# Shaping a nanobody against ribosomal protein uL18

The target is bacterial uL18, a protein of the large ribosomal subunit: MKSSKFLARKRRGLKAKYVIKQTNKPRLVVFRSISHIYCQVVQPSSKGDVVIAQASTVEKDLRSKLEGSKVEQAKAIGKLIAERTLNGKVSEIAFDRNGFNYHGRIKALADAAREAGLNF

The starting design is a 119-residue nanobody: QWQLVESGGGLVQAGGSLRLSCTASGFTGRIYLVGWYRQTAGNEREWVAFIASTGNTMYADSVKGRFTISRDNAKNTVYLQMNSLKPEDTAVYYCAAEERLGGKDYKYWGQGTPVTVSS

Predicted complex (target, then binder):
């Protein structure tokens, strides 16, 4: 199996892509699965990313408390990641949709996180 | 035909380590997410960790700092390194993969590998 199914894409070089402006800024990275949404706020460092906060619909103590559609649940996760990130003394982040389209659950999470106090 | 095969389970004393493997074969679509779950008798499967095709990983709070998920793309295998094991980690561990094929997403489960952590 040479064309790894785990390697979606990646390009590099000093691609201009995020050259300077995102190097030191924490990122809110979002991942969507069939049934769940996951996110984490990571601070870049020379030794790799450091996870400052995370939240997801798979968290054991949230499963019975989450209600509504997948979009409504994504809003709840957006609020939760914002609260956890702010508790970590971080408010300014860059949003990283991780290659997913910016709508539906991804947008709902991002909008809720912004409304709850994250700046991006 | 697709297969997900877990291995590496067994009996270990508390404080010990095990490495679980999940090898995927026979998929025609793109596997974009692989996760580990665990289940004790009479309970629902509990999420443990995932690794995405982008390299991102996440862990349940109960295992964070003790378990590490990683992958070897050449072997099409995802590993769960389990350190500092506790009796509470006793469960059947399942690998699950999510595949994008033809614009649709599908989820598949392995048969499970039992792990027993004795006190």
């Amino acid at each position: 199996m040479k064309s790894s199914k785990f390697l979606a894409r990646k390009r590099r070089g000093l691609k201009a892509k995020y050259v300077i402006k995102q190097t030191n800024k924490p990122r809110l990275v979002v991942f969507r699965s069939i049934s769940h949404i996951y996110c984490q706020v990571v601070q870049p460092s020379s030794k790799g990313d450091v996870v400052i906060a995370q939240a997801s619909t798979v968290e054991k103590d949230l499963r019975s408390k989450l209600e509504g559609s997948k979009v409504e649940q994504a809003k709840a996760i957006g609020k939760l990641i914002a609260e956890r990130t702010l508790n970590g003394k971080v408010s300014e982040i860059a949003f990283d949709r991780n290659g997913f389209n910016y709508h539906g659950r991804i947008k709902a999470l991002a909008d809720a996180a912004r409304e709850a106090g994250l700046n991006f | 035909q697709w297969q997900l095969v877990e291995s590496g389970g067994g009996l270990v004393q508390a404080g010990g380590s095990l490495r679980l493997s999940c090898t995927a074969s026979g998929f025609t679509g793109r596997i974009y997410l692989v996760g580990w779950y665990r289940q004790t008798a009479g309970n629902e499967r509990e999420w443990v960790a995932f690794i995405a095709s982008t390299g991102n990983t996440m862990y349940a709070d109960s295992v964070k700092g003790r378990f590490t998920i990683s992958r070897d793309n050449a072997k099409n295998t995802v590993y769960l390194q389990m350190n500092s094991l506790k009796p509470e980690d006793t469960a059947v561990y399942y690998c699950a993969a999510e595949e994008r094929l033809g614009g649709k997403d599908y989820k598949y489960w392995g048969q499970g590998t039992p792990v027993t952590v004795s006190s």

Numbering is sequential along each chain, with no antibody scheme. All structures and outcomes here are computed, not measured, and real binding may differ.

The nanobody sits against the target's strands, with Trp47, Phe50, Ala52, Asn56 and Met58 covering a patch around target Phe31 and Tyr38. CDR3 meets the target's Arg32 to Ile34 stretch, CDR1 reaches target Phe6, and framework Glu44 and Glu46 form salt bridges with target Arg63 and Lys60. Each step modifies the current lead, the best design so far.

## Step 1: Lys107 to Glu

Replacing CDR3 Lys107 with Glu increases predicted affinity greatly. Lysine only grazes target Ile34, whereas glutamate packs against it, taking over from binder Glu98 and Asp105. The charge reversal may also suit this basic target, although no new salt bridge appears. This becomes the current lead.

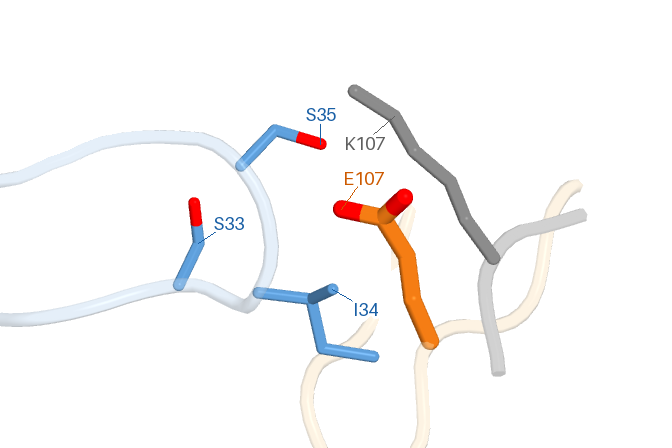
Lys107 to Glu, with the old side chain gray, the new one orange, and target Ser33, Ile34 and Ser35 blue. In every panel, a dashed line is a polar contact in that particular model; the description keeps to bonds found in a majority of the models.

## Step 2: Glu98 to Leu

Glu98 to Leu, also in CDR3, is computed to be strongly unfavorable. Glutamate rests on target Ser33 and hydrogen-bonds to the backbone of target Ile34. Leucine cannot make that bond, which may be why the variant has no reliable placement.

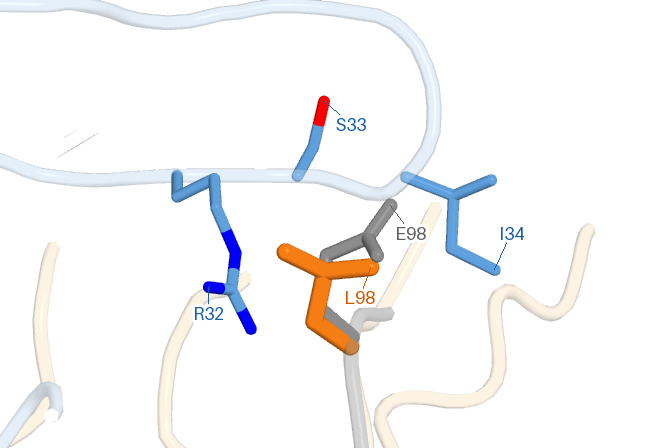
Glu98 to Leu, overlaid on the earlier pose, beside target Arg32, Ser33 and Ile34.

## Step 3: Asn56 to Leu

With Asn56 to Leu in CDR2, the nanobody is predicted to bind worse. Either side chain lies against target Phe31, but binder Phe50 loses its contact with that ring. The added hydrophobic bulk seems to disturb neighboring packing.

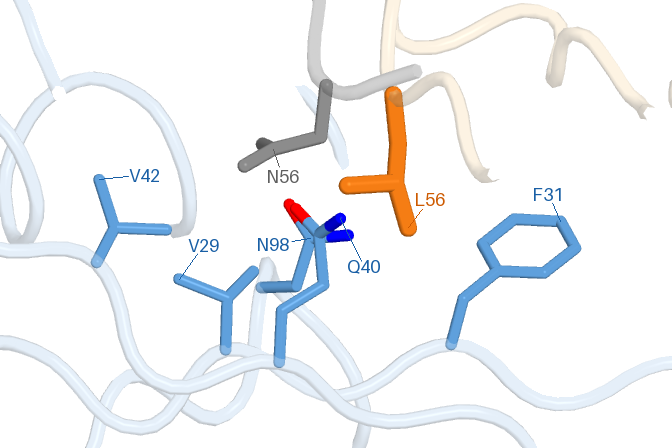
Asn56 to Leu near target Val29, Phe31, Gln40 and Asn98.

## Step 4: Val34 to Leu and Thr57 to Pro

Pairing Val34 to Leu in CDR1 with Thr57 to Pro in CDR2 gives a large predicted loss. In the current lead, Val34 has no consistent target contact, while the Thr57 backbone hydrogen-bonds to target Gln40. Proline could disrupt that backbone, or leucine could crowd the nanobody's interior. The resulting pose is uncertain, and the effects cannot be separated.

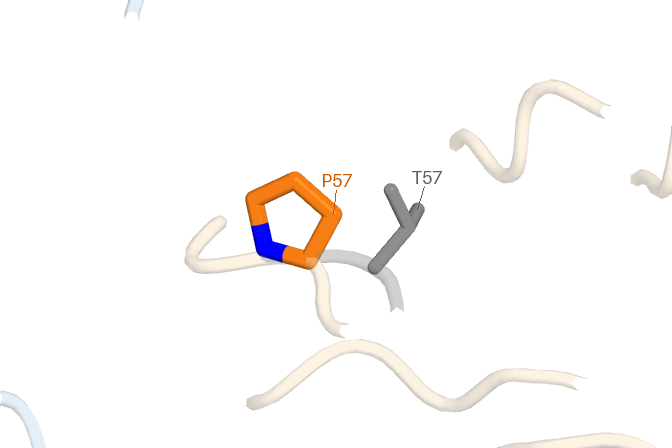
Thr57 to Pro, with no target residue near enough to draw.

## Step 5: Leu33 to Asp

Predicted affinity decreases sharply with Leu33 to Asp in CDR1. Leucine merely brushes target Phe31 and Ser33, yet the variant cannot be placed with confidence. Such light contacts explain little, though burying a charge beside an aromatic patch could be costly.

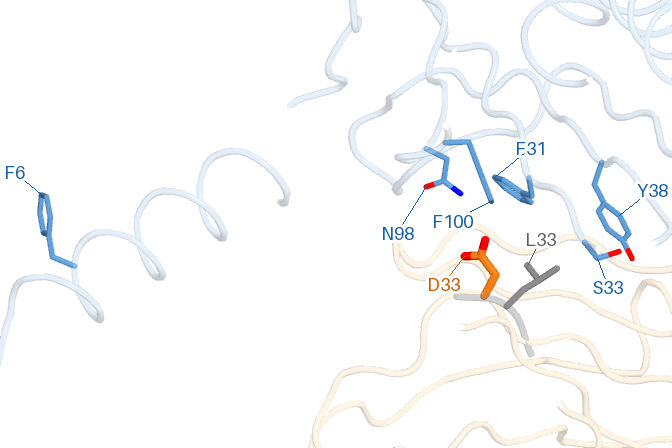
Leu33 to Asp among target Phe31, Ser33, Tyr38 and Phe100.

## Step 6: Ala52 to Val

The CDR2 replacement Ala52 to Val is predicted to bind much worse. Valine still touches target Phe31, but packing on target Ile34 reverts from binder Glu107 to Glu98 and Asp105. Perhaps the branched side chain needs room that the interface can provide only by readjusting.

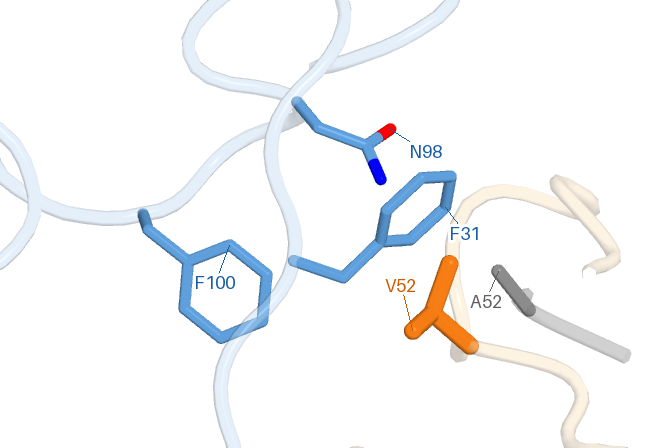
Ala52 to Val beside target Phe31, Asn98 and Phe100.

## Step 7: Met58 to Gly

A large predicted loss follows Met58 to Gly in CDR2. Methionine lies across target Tyr38 and Gln54, and without it no convincing pose emerges. Glycine removes that packing and may loosen the adjacent backbone, which hydrogen-bonds to the target.

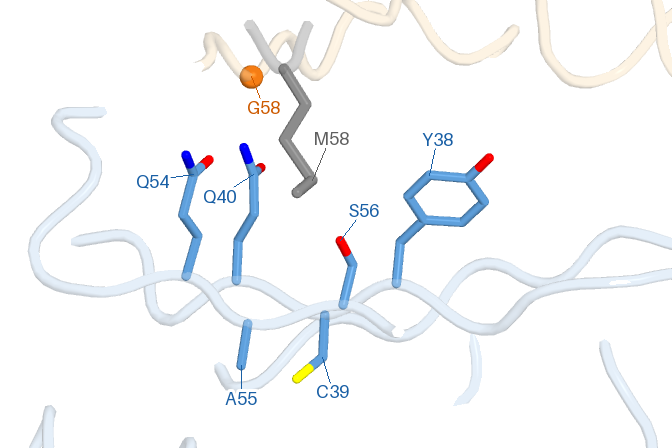
Met58 to Gly facing target Tyr38, Cys39, Gln40 and Gln54.

## Step 8: Phe50 to Asp

Phe50 to Asp, again in CDR2, is computed to be highly unfavorable. The phenyl ring nestles against target Phe31 and Tyr38. A small carboxylate probably leaves a gap there while paying to shed its water, and the variant's position is unresolved.

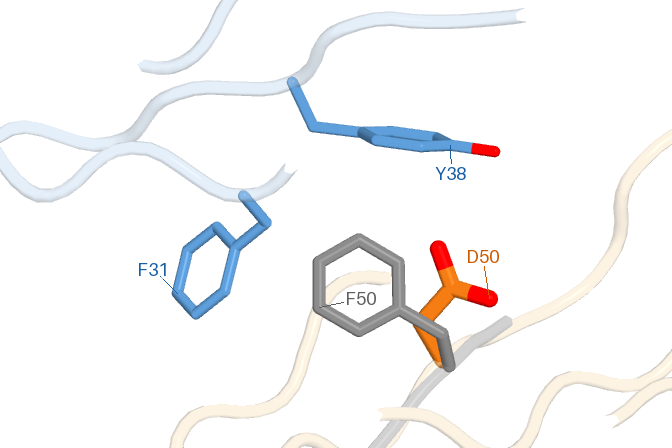
Phe50 to Asp, superimposed on the earlier pose, with target Phe31 and Tyr38.

## Step 9: Glu98 to Arg

Changing Glu98 to Arg decreases predicted affinity steeply. As with leucine, no dependable pose results. Arginine cannot stand in as a hydrogen-bond acceptor for the target's Ile34 backbone, and it may also be repelled by target Arg32. The current lead still carries only Lys107 to Glu.

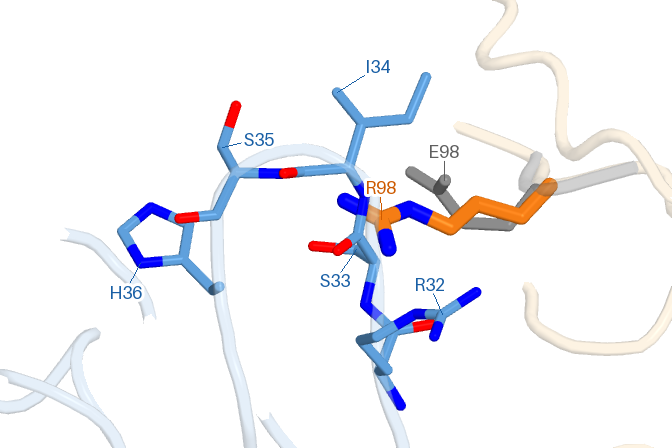
Glu98 to Arg, laid onto the earlier pose, along target Arg32 through His36.

## Step 10: Ser53 to Asp

Ser53 to Asp in CDR2 brings a predicted gain. Serine has no stable partner, whereas aspartate packs against target Leu7 and Arg9, whose positive charge may help. Nearby, binder Ala24 meets target Phe6, Arg30 meets target Lys5, and Ile31 forms a backbone-to-backbone hydrogen bond with that lysine. The replacement is carried forward.

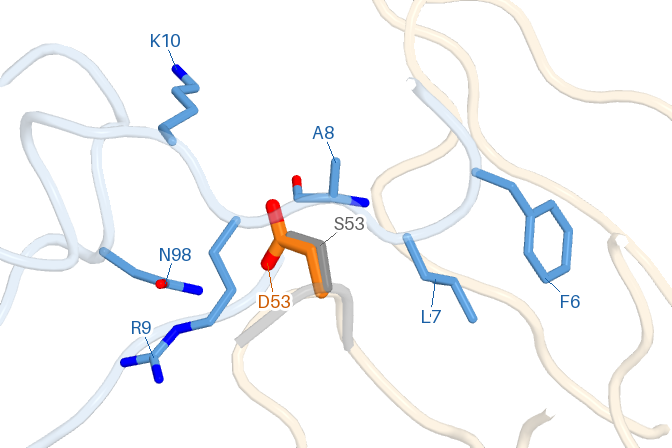
Ser53 to Asp near target Phe6, Leu7, Arg9 and Lys10.

## Step 11: Ile31 to Val and Phe50 to Trp

Combining Ile31 to Val in CDR1 with Phe50 to Trp in CDR2 yields a design predicted to bind far better. Tryptophan keeps the packing on target Phe31 and Tyr38 and adds a hydrogen bond to Tyr38. Valine gives up isoleucine's contact with target Phe6 and its backbone bonds to target Lys5 and Leu7.

The pose shifts. Binder Arg30 leaves target Lys5 to hydrogen-bond with the backbone of target Gly99, and binder Tyr32 engages target Arg32. Binder Val34 and Ala52 release target Leu7 and Phe31. The indole is a tempting explanation, but neither replacement is tested alone. Both enter the current lead.

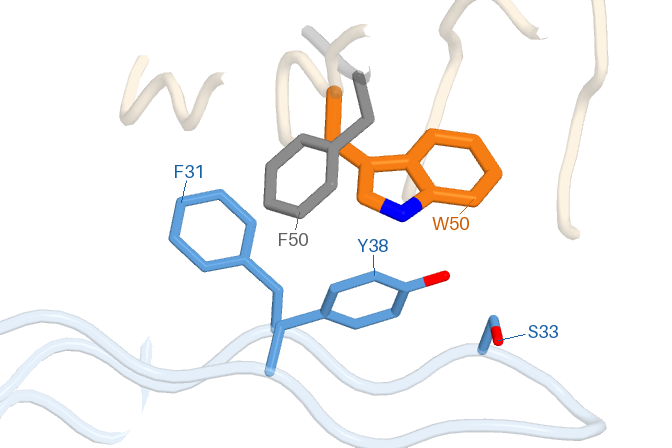
Phe50 to Trp beside target Phe31, Ser33 and Tyr38.

## Step 12: Tyr32 to Asn and Glu98 to Asp

Together, Tyr32 to Asn and Glu98 to Asp are computed to be very unfavorable. Aspartate preserves glutamate's contacts, but asparagine loses tyrosine's hydrogen bond to target Arg32 and its packing on target Arg32 and Phe100. The pose moves, and binder Tyr37 and Trp47 part from target Tyr38. Losing the ring is a plausible cause, though the shorter acid may contribute.

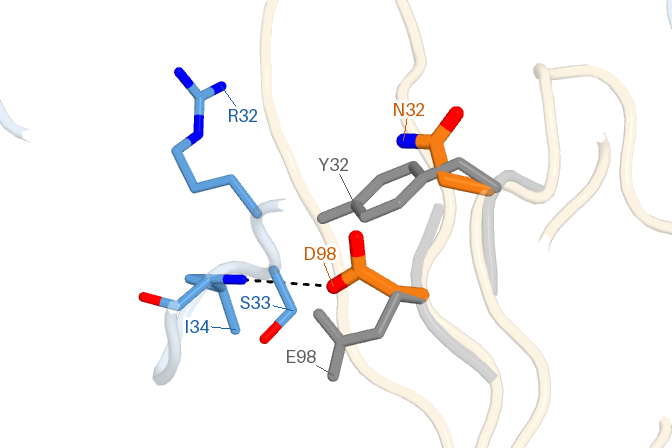
Tyr32 to Asn and Glu98 to Asp near target Arg32, Ser33 and Ile34, with the previous binder laid onto the new pose.

## Step 13: Asp105 to Val

Asp105 to Val in CDR3 produces a large predicted loss. Aspartate forms a salt bridge with target Arg32 and packs on target Ile34, while valine only skims this region. In the shifted pose, binder Tyr32 bonds to that arginine's backbone instead, suggesting that the acid helps hold its side chain in place.

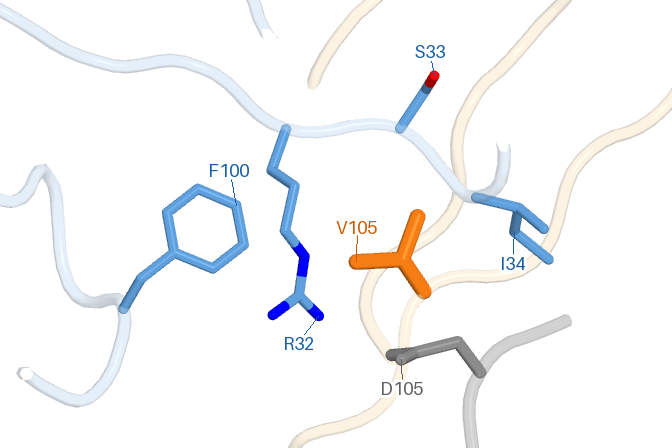
Asp105 to Val with target Arg32, Ser33, Ile34 and Phe100.

## Step 14: Arg30 to Ile

After Arg30 to Ile in CDR1, predicted affinity decreases substantially. The hydrogen bond to target Gly99 disappears, and isoleucine hardly reaches target Lys5. Binder Tyr32 also loses its packing on target Arg32, and Trp50 its bond to target Tyr38. New contacts from binder Thr28 and Asn76 to the target's N-terminal segment apparently do not compensate.

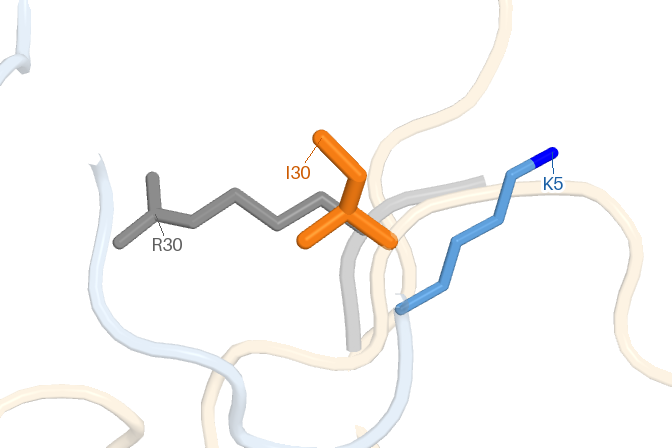
Arg30 to Ile near target Lys5, with the previous binder overlaid on the new pose.

## Step 15: Met58 to Thr

The Met58 to Thr variant is predicted to bind far worse. Methionine now spans target Phe31, Tyr38, Cys39, Gln40 and Gln54. Threonine, like glycine, leaves the docking uncertain, which suggests that this site needs a long, flexible side chain.

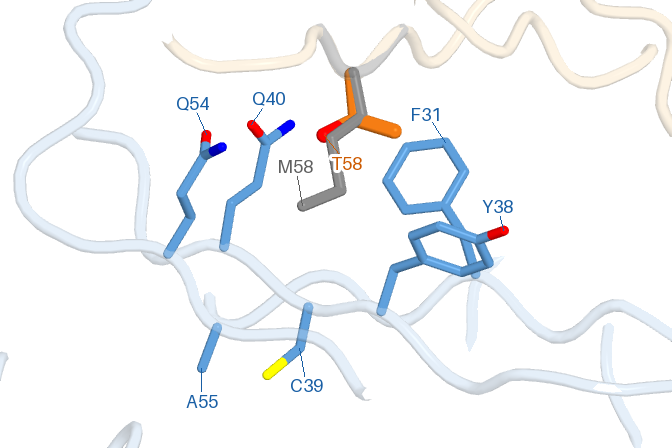
Met58 to Thr, placed on the earlier pose, with target Phe31, Tyr38, Gln40 and Gln54.

## Step 16: Asp105 to Glu

Asp105 to Glu is computed to be strongly unfavorable. The salt bridge to target Arg32 survives, but packing on target Ile34 goes, as do the hydrogen bonds from binder Arg30 and Tyr32. Taken with valine's result, this suggests that length matters as well as charge.

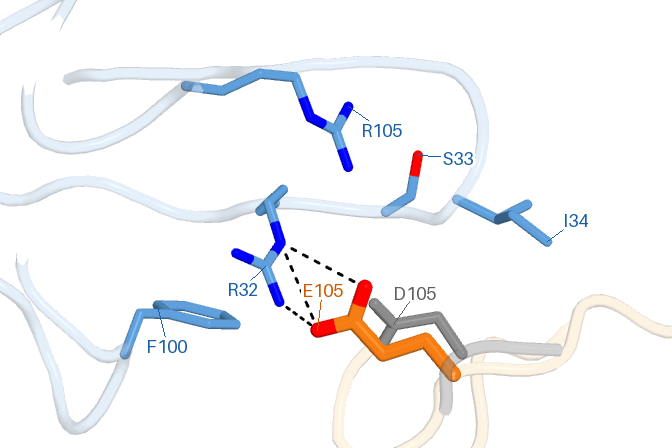
Asp105 to Glu near target Arg32, Ile34 and Phe100, with the previous binder superimposed on the new pose.

## What the predictions favor

The best design comes from step 11 and is predicted to bind far better than the start, with a confidently modelled interface. It carries Ile31 to Val, Phe50 to Trp, Ser53 to Asp and Lys107 to Glu: QWQLVESGGGLVQAGGSLRLSCTASGFTGRVYLVGWYRQTAGNEREWVAWIADTGNTMYADSVKGRFTISRDNAKNTVYLQMNSLKPEDTAVYYCAAEERLGGKDYEYWGQGTPVTVSS

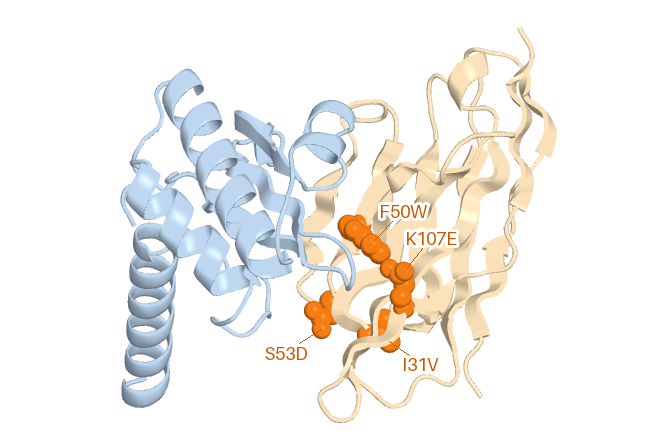
The final complex, with the target pale blue, the binder pale orange, and side chains that differ from the start as orange spheres.

The predictions favor covering target Phe31 and Tyr38 with a large aromatic at binder position 50 and a long hydrophobic side chain at 58, supported by Trp47. Beside them, small Ala52 and polar Asn56 are preferred, though both are tested only before the step 11 shift.

Around target Arg32 to Ile34 and Gly99, they favor precise polar geometry: binder Glu98 and Arg30 bonding to backbone, and Asp105 and probably Tyr32 holding the arginine. Acids at 53 and 107 bring predicted gains when introduced, but neither is a steady contact in the final complex.

The changes to avoid, by these predictions, are placing aspartate at 33 or 50, shortening Met58, replacing hydrogen-bonding side chains with aliphatic ones, and lengthening Asp105 even with its charge intact.